Q: An aspartate on a helix of the target sits between two antibody arginines in the starting model. The target is the FCP1 homology domain of TIM50, a mitochondrial import inner membrane translocase subunit, from Gibberella zeae, and the binder is an antibody Fv.

Target: TFERPYTLCLSLDDLLIHSEWTREHGWRIAKRPGVDYFIRYLSQYYELVLFTTTPYATGEPVMRKLDPFRLILWPLYREATKFEDGEIVKDLSYLNRDLSKVIIIDTKAKHVRNQPDNAIILDPWKGDKDDKNLVNLIPFLEYI

Starting Fv: VH: QVQLVQSGGGVVQPGRSLKLSCLASGYDFTYYAMNWVKQRPGRGLEWIGRILTASGGTHYNQDFKDRFTISRDKSKNTLYLQMNSLRPEDTAVYYCARVYNIALSDWGQGTLVTVSS VL: DIQMTQSPSTLSASVGDRVTITCKASENVRLRLSWYQQKPGKAPKLLIYGAALLQTGVPSRFSGSGSGTDFTLTISSLQPDDFATYYCGQTASLPRTFGQGTKVEVK

Folding the sequences together gives this model.
Amino acid sequence: TFERPYTLCLSLDDLLIHSEWTREHGWRIAKRPGVDYFIRYLSQYYELVLFTTTPYATGEPVMRKLDPFRLILWPLYREATKFEDGEIVKDLSYLNRDLSKVIIIDTKAKHVRNQPDNAIILDPWKGDKDDKNLVNLIPFLEYI
Amino acid sequence: QVQLVQSGGGVVQPGRSLKLSCLASGYDFTYYAMNWVKQRPGRGLEWIGRILTASGGTHYNQDFKDRFTISRDKSKNTLYLQMNSLRPEDTAVYYCARVYNIALSDWGQGTLVTVSS
Amino acid sequence: DIQMTQSPSTLSASVGDRVTITCKASENVRLRLSWYQQKPGKAPKLLIYGAALLQTGVPSRFSGSGSGTDFTLTISSLQPDDFATYYCGQTASLPRTFGQGTKVEVK
């Protein structure tokens, strides 16, 4: 029998993409440098889950373009989050997984406060095209 | 600037109780788990337990479960350790610590508890 | 419970030396291994999290390596400020456990 794979939950906004409003073009979405490689490479090692506070209607079209081969097999949008004490929470108990085998990466600690022991909090990406921090995270994640 | 300021220690007789406090500032208290760690003089670190500050859910090291209780007051950003039926081997420095990025990233200054007749 | 075993227990070294401390876990702890420094009368200070990631404000002479059960903390060129006791700790399972400590002292 095979050991069950580890689960890696990823936020969307300011982790994989960055959104900006412009007067000329409305909302514009930038992909973080290296995100295509990040998703493709880590899909070989993890069950990839999207867990975002972005609503389904907004996020699903973005994910079709960002991840056209559905390497992130289980996309969870705002509709899968809980609202507790006036704030959105990405409750990992929703995954129905052994939490000792789950990591979530987010940019806001408030989202992950129900299972803070499973969380890696990173600085938000604000569109720097020279960013290498996503790719540089890969060697760390290989030790999971 | 995360700060964890501890208080409540002292010298007590065996069999008595003591409640330690850890006042947190510089971050959103309910977003992170808080831990208590024991260190006997000249000895290593021993984890007592942790509390999920939002829900109040706790988990304890079995060696302490029957005598020690972890609680918190969200409105005061304060973590507590209630220690009952104290024994001489409970003489130690007690630390509170916050988990951030899967590690005990921030530590209080420690509170000495001495259990002596 | 996951047992953490450090070696050596005590290490004598001089300023400028390369210092290596090892930590062995009784079970696979994946990336949830951290290194802490403690000086007498002071609280522990986090140096390395995630086995190899340097905590903000920690000098680059500190590095971590290893995976699974075998981990190493290295100080590439020991400085006077580095004489202290070092602990590894795991957060992979509850209860959280620490190594017994390694005291780095002046030769």
């Amino acid at each position: 029998t095979f050991e069950r794979p580890y689960t890696l939950c990823l936020s969307l906004d300011d982790l994989l993409i960055h959104s900006e409003w412009t007067r000329e073009h409305g909302w514009r979405i930038a992909k973080r440098p290296g995100v295509d490689y990040f998703i493709r490479y880590l899909s070989q090692y993890y069950e990839l889950v999207l867990f975002t506070t972005t609503p389904y209607a907004t996020g699903e079209p973005v994910m079709r373009k960002l991840d056209p081969f559905r390497l992130i097999l289980w996309p969870l949008y705002r509709e899968a989050t809980k609202f507790e004490d006036g704030e959105i929470v990405k409750d990992l108990s929703y995954l129905n997984r052994d939490l000792s085998k789950v990591i979530i990466i987010d940019t806001k600690a408030k989202h992950v406060r129900n299972q803070p022991d499973n969380a890696i909090i990173l600085d938000p990406w604000k569109g720097d095209k020279d960013d290498k921090n996503l790719v540089n995270l890969i060697p760390f994640l290989e030790y999971i | 600037q995360v700060q964890l300021v501890q208080s409540g220690g002292g010298v007590v007789q065996p069999g008595r109780s003591l409640k330690l406090s850890c006042l947190a500032s510089g971050y959103d208290f309910t977003y992170y788990a808080m831990n208590w760690v024991k260190q006997r003089p000249g000895r290593g670190l021993e984890w007592i337990g942790r509390i999920l500050t939002a829900s109040g859910g706790t988990h304890y090291n079995q060696d302490f479960k029957d005598r020690f209780t972890i609680s918190r007051d969200k409105s005061k950003n304060t973590l507590y350790l209630q220690m009952n039926s104290l024994r001489p081997e409970d003489t130690a420095v007690y630390y509170c610590a916050r988990v951030y990025n899967i590690a005990l990233s921030d530590w209080g200054q420690g509170t000495l508890v001495t259990v002596s007749s | 419970d996951i047992q953490m075993t450090q070696s050596p227990s005590t290490l004598s070294a001089s300023v400028g030396d390369r210092v290596t401390i090892t930590c062995k876990a009784s079970e696979n702890v994946r990336l949830r291994l951290s290194w802490y420094q403690q000086k007498p009368g002071k609280a522990p200070k986090l140096l390395i999290y995630g086995a190899a990631l340097l905590q903000t404000g920690v000098p680059s002479r500190f590095s971590g390596s290893g995976s699974g059960t075998d981990f190493t903390l290295t100080i590439s060129s020991l400085q006077p400020d580095d004489f202290a006791t070092y602990y590894c700790g795991q957060t992979a399972s509850l209860p959280r456990t620490f190594g017994q400590g390694t005291k780095v002292e002046v030769k």

How should I read the outcomes?

A: Structures and binding changes alike come from a computer model of the interface, not from measurement. Each trial alters the best design so far, the incumbent, and is compared with it. Numbering is sequential along each chain; antibody residues carry VH or VL, and bare numbers belong to the target.

Q: VH R50, in CDR-H2, forms a salt bridge with that aspartate, D117. What does VH R50M do?

A: Predicted binding is weaker, and the complex has no reliable pose. Methionine is long but uncharged, so losing the ion pair is the likely cause.

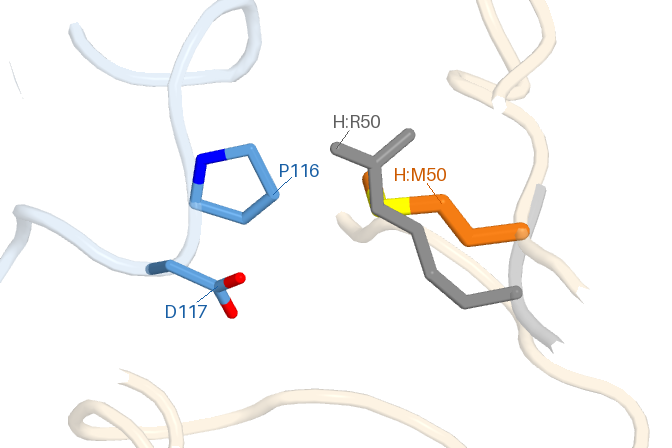
VH R50M near P116 and D117, with the old side chain gray, the new one orange and target residues blue. The close-ups each come from a single predicted structure, whose polar contacts are dashed; the text follows the consensus of the predictions, so the two can differ.

Q: VH N101, in CDR-H3, rests against I120 and hydrogen-bonds to the I121 backbone. What about VH N101P?

A: Predicted binding is much weaker, with no dependable placement. Proline cannot donate a hydrogen bond and constrains the loop, which probably spoils the fit against this target strand.

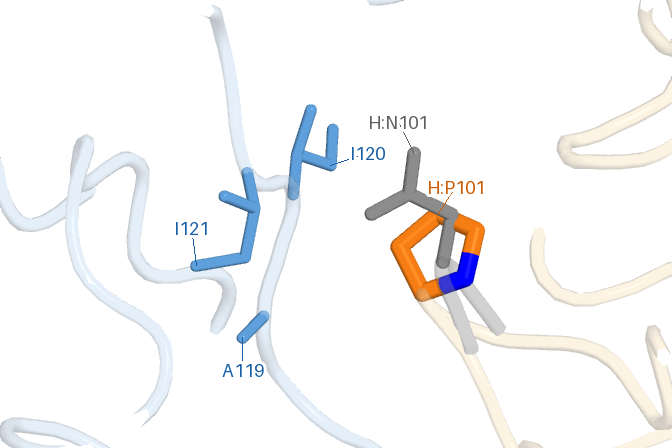
VH N101P with target A119, I120 and I121.

Q: Next is VH Y31F/VL L31P. The CDR-H1 tyrosine hydrogen-bonds to E87 and also touches A109, K110 and R113; the CDR-L1 leucine meets F140, Y143 and I144.

A: Predicted binding is about the same, so the incumbent stays. Phenylalanine loses E87 but keeps the rest, while proline trades Y143 for I103. The bond to E87 looks dispensable, though the two substitutions could offset each other.

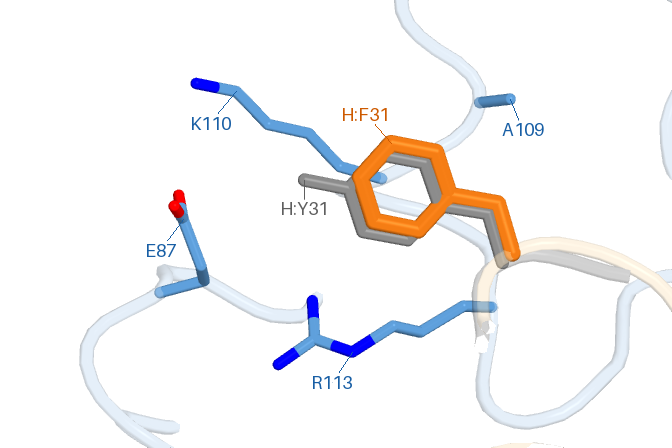
VH Y31F with target E87, A109, K110 and R113.

Q: VH V99, in CDR-H3, only grazes D117. How does VH V99F fare?

A: Predicted binding is much stronger, and this becomes the incumbent. The ring lies against D117, plausibly filling space that valine leaves empty. VL contacts shift too, with VL R30 gaining Y143 and VL R32 gaining I144.

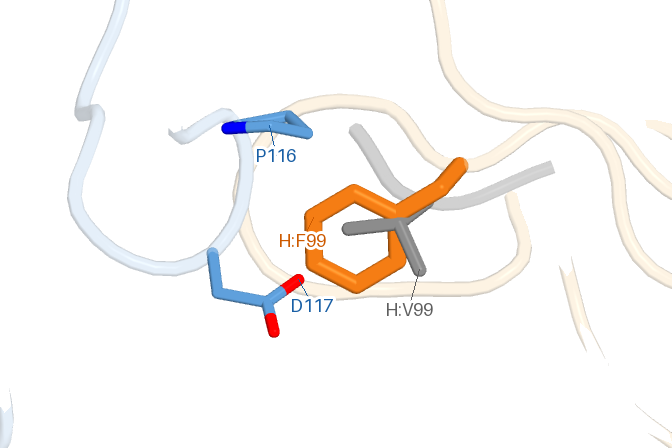
VH V99F with target P116 and D117.

Q: What happens with VL R32F, at the CDR-L1 arginine now touching I144?

A: Predicted binding hardly moves, and the substitution is not kept. Phenylalanine meets I103 instead, while VL R30 exchanges its backbone bonds to Y143 and I144 for one to S100. Gains and losses seem to balance.

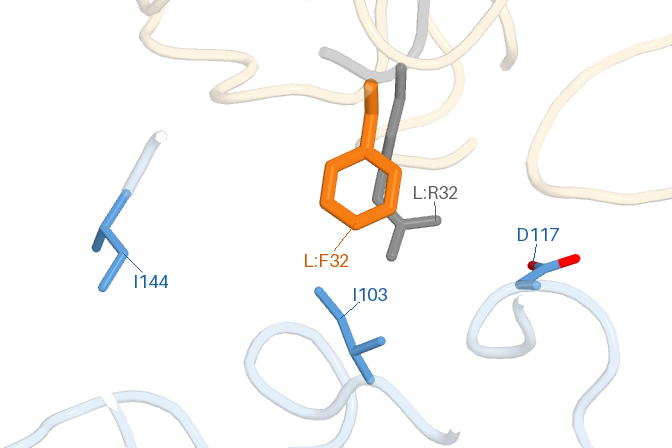
VL R32F with target I103, D117 and I144.

Q: Consider VH Y31E/VH A54Q. The tyrosine contacts E87, A109, K110 and R113, and the CDR-H2 alanine just brushes R113.

A: The pair gives much weaker predicted binding and no trustworthy pose. Glutamate might suit the nearby positive charges yet fit poorly, or glutamine might crowd R113. This trial cannot separate the two.

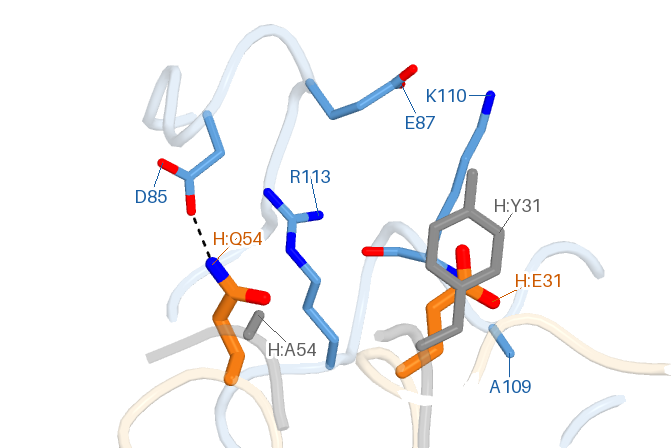
VH Y31E/VH A54Q with target D85, E87, A109, K110 and R113.

Q: And VL L31M, where leucine lies against F140, Y143 and I144?

A: Predicted binding is essentially unchanged, so leucine stays. Methionine touches the same three residues, apparently an even swap of nonpolar side chains.

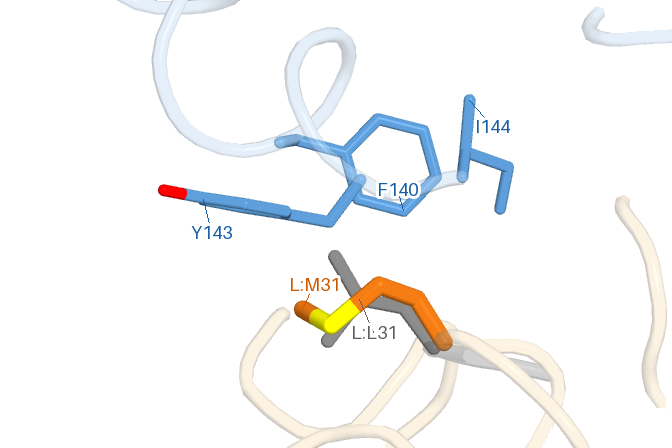
VL L31M with target F140, Y143 and I144.

Q: VH L52, in CDR-H2, sits against P116. What follows from VH L52K?

A: Much weaker binding is predicted. Lysine still reaches P116, but VL R30 loses its bond to Y143 and VL R32 loses I144. A positive charge may be unwelcome beside this nonpolar ring and the nearby R113.

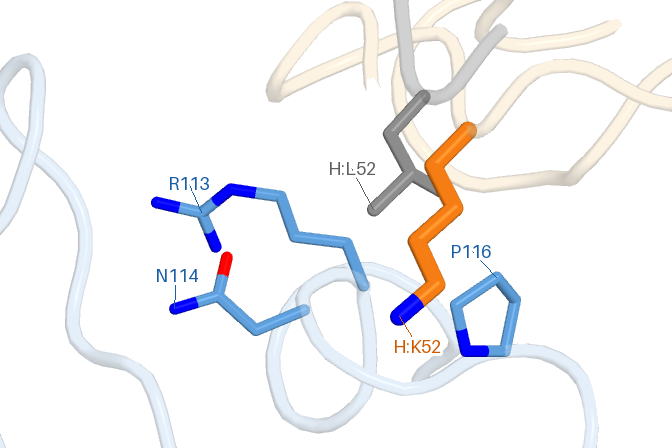
VH L52K with target R113, N114 and P116.

Q: How about VL R30F/VL L31V? The CDR-L1 arginine touches Y6 and hydrogen-bonds to the backbones of Y143 and I144; the leucine meets F140, Y143 and I144.

A: Predicted binding is far weaker. Phenylalanine keeps only Y6, and valine only F140. Both let go of Y143 and I144, a likely cost that cannot be assigned to either alone.

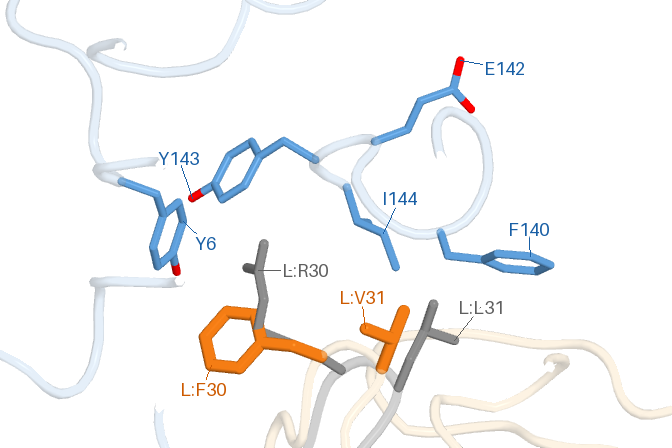
VL R30F/VL L31V with target Y6, F140, E142, Y143 and I144.

Q: Take VH L52Y/VL R96L. The leucine contacts P116, and the CDR-L3 arginine makes the other salt bridge to D117.

A: This gives much weaker predicted binding, and the model cannot place the Fv with confidence. Removing a charge from D117 is a plausible cause, though tyrosine could also be too bulky beside P116.

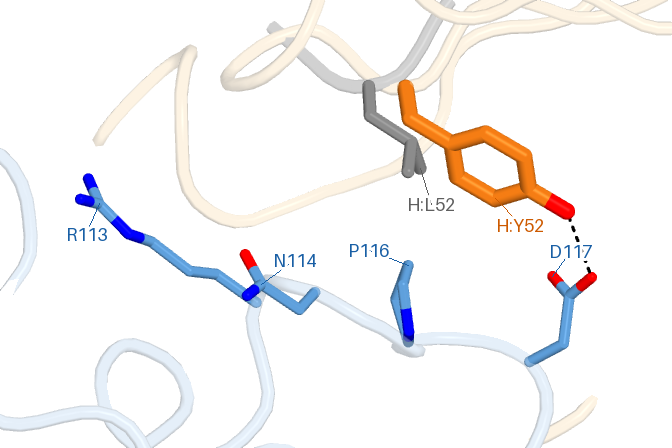
VH L52Y with target R113, N114, P116 and D117.

Q: What of VH A54Y/VL R96H, replacing the alanine that skims R113 and the same arginine paired with D117?

A: Predicted binding is again much weaker, with no settled pose. Histidine is shorter and mostly neutral, so it probably cannot maintain the bridge. The added bulk at VH 54 may contribute.

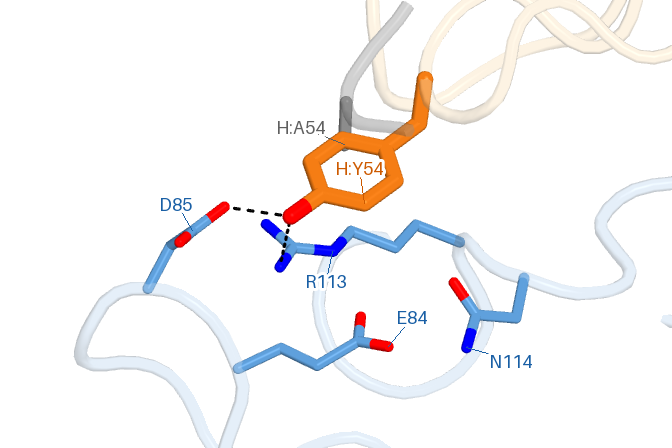
VH A54Y with target E84, D85, R113 and N114.

Q: Now VH Y31K/VL R30I. The tyrosine meets E87, A109, K110 and R113; the arginine holds Y6, Y143 and I144.

A: Binding is predicted to be much weaker, and the pose is uncertain. Lysine would face the like charges of K110 and R113, while isoleucine cannot make arginine's hydrogen bonds. Either could be responsible.

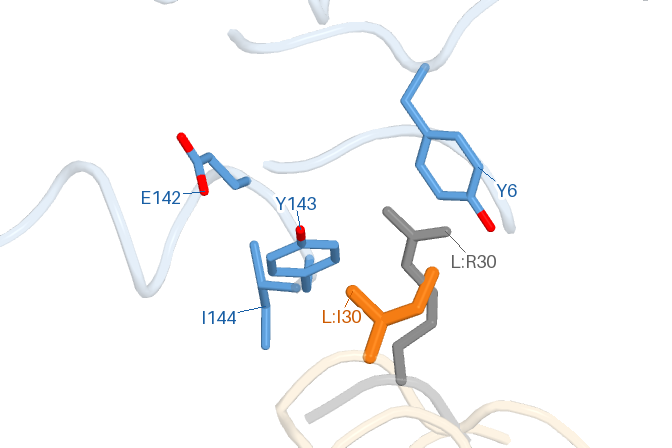
VL R30I, laid onto the incumbent's pose, with target Y6, E142, Y143 and I144.

Q: In VH T53V/VH F99I, the CDR-H2 threonine has no consistent target contact and the phenylalanine rests on D117. What results?

A: Predicted binding becomes far weaker. Valine makes no steady contact either, isoleucine only skims P116 and D117, and VL R30 loses Y143 and I144. Given the earlier gain from VH V99F, the missing ring is the likelier cause, although VH T53V is not tested alone.

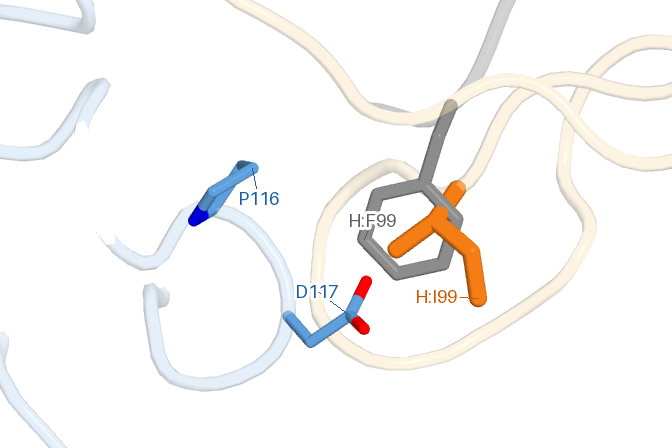
VH F99I with target P116 and D117.

Q: What does VH Y31D do, replacing the tyrosine that bonds to E87 and touches A109, K110 and R113?

A: Predicted binding is stronger, making this the incumbent. Aspartate gives up E87, keeps A109 and forms salt bridges with K110 and R113, while VH A54 settles against R113. Complementary charge probably explains the gain. The earlier glutamate variant may have suffered from its extra length or from the accompanying VH A54Q.

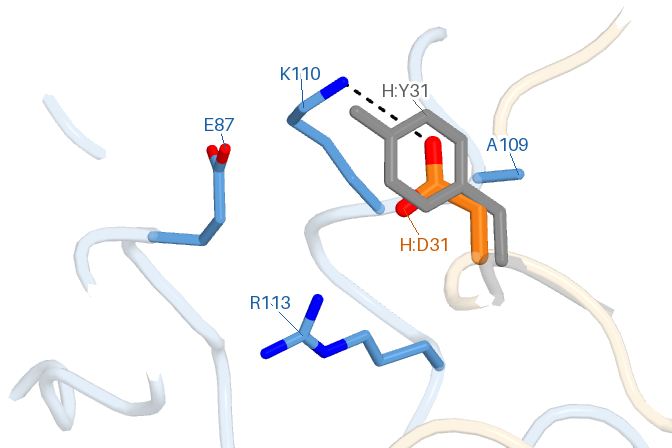
VH Y31D with target E87, A109, K110 and R113.

Q: Then VL L31M/VL A52I. The leucine now touches F140 and Y143, and the CDR-L2 alanine has no lasting contact.

A: Stronger binding is predicted, and both are carried forward. Methionine adds I144, isoleucine reaches P139 and F140, and VH I102 also gains F140. Since VL L31M alone changed little in an earlier background, isoleucine covering this nonpolar helix is the likelier source.

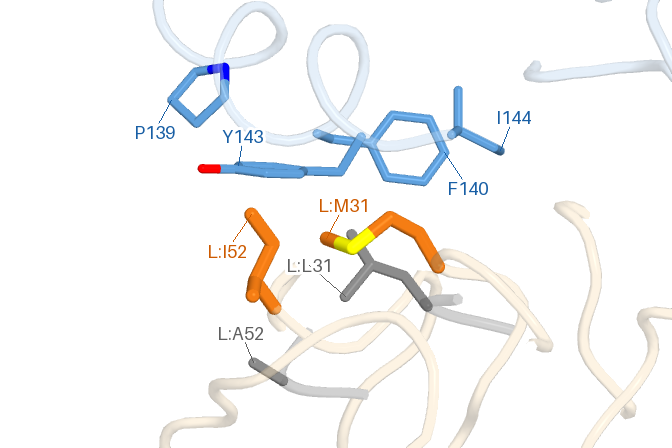
VL L31M/VL A52I with target P139, F140, Y143 and I144.

Q: How does VL M31K/VL R32F fare? The methionine meets F140, Y143 and I144, and the arginine now hydrogen-bonds to the D117 backbone.

A: Predicted binding is stronger, and the pair joins the incumbent. Lysine stays against F140 and hydrogen-bonds to the backbones of P139 and E142; phenylalanine only brushes I103 and D117. VL R30 swaps a bond to Y6 for one to the S100 backbone. Lysine's new bonds may explain the gain, as VL R32F alone was neutral earlier, but the two could act together.

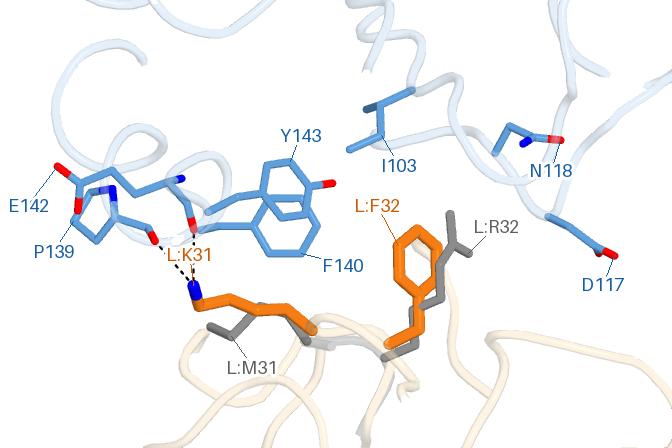
VL M31K/VL R32F with target I103, D117, N118, P139, F140, E142 and Y143.

Q: What about VL R96K, at the arginine bridged to D117?

A: Predicted binding stays level, so arginine remains. Lysine preserves the salt bridge, and VL F32 moves against I103. Together with the leucine and histidine variants, this suggests that positive charge is what matters here.

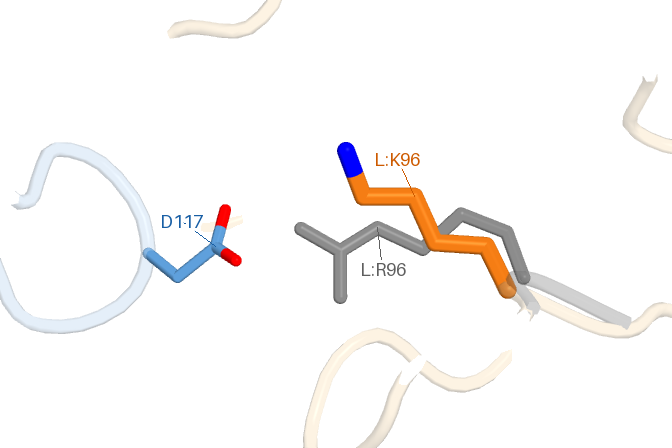
VL R96K with target D117.

Q: Which design comes out best overall?

A: The one carrying VH Y31D/VH V99F/VL L31K/VL R32F/VL A52I. Its predicted binding is much stronger than the starting design's, and its interface is modelled with confidence.

Final Fv: VH: QVQLVQSGGGVVQPGRSLKLSCLASGYDFTDYAMNWVKQRPGRGLEWIGRILTASGGTHYNQDFKDRFTISRDKSKNTLYLQMNSLRPEDTAVYYCARFYNIALSDWGQGTLVTVSS VL: DIQMTQSPSTLSASVGDRVTITCKASENVRKFLSWYQQKPGKAPKLLIYGAILLQTGVPSRFSGSGSGTDFTLTISSLQPDDFATYYCGQTASLPRTFGQGTKVEVK

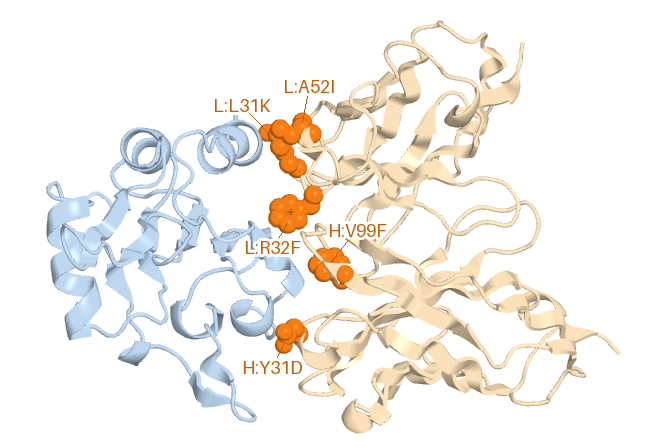
The final complex, with the target pale blue, the binder pale orange and side chains that differ from the start as orange spheres.

Q: What does this target want from a binder?

A: The predictions favor positive charges on both sides of D117: arginine at VH 50, and arginine or lysine at VL 96. Beside them, they favor an aromatic ring at VH 99 and leucine at VH 52, covering P116 and D117. K110 and R113 suit aspartate at VH 31, and the I120–I121 strand suits the hydrogen-bonding VH N101. Around P139 and F140, the favored combination is nonpolar cover from VL I52, VL L53 and VH I102, with VL K31 and VL R30 bonding to the target backbone.

The predictions argue against removing either charge at D117, proline at VH 101 and lysine at VH 52. Larger residues at VH 54, nonpolar ones at VL 30 and lysine at VH 31 also look unfavorable, though that evidence comes only from paired substitutions.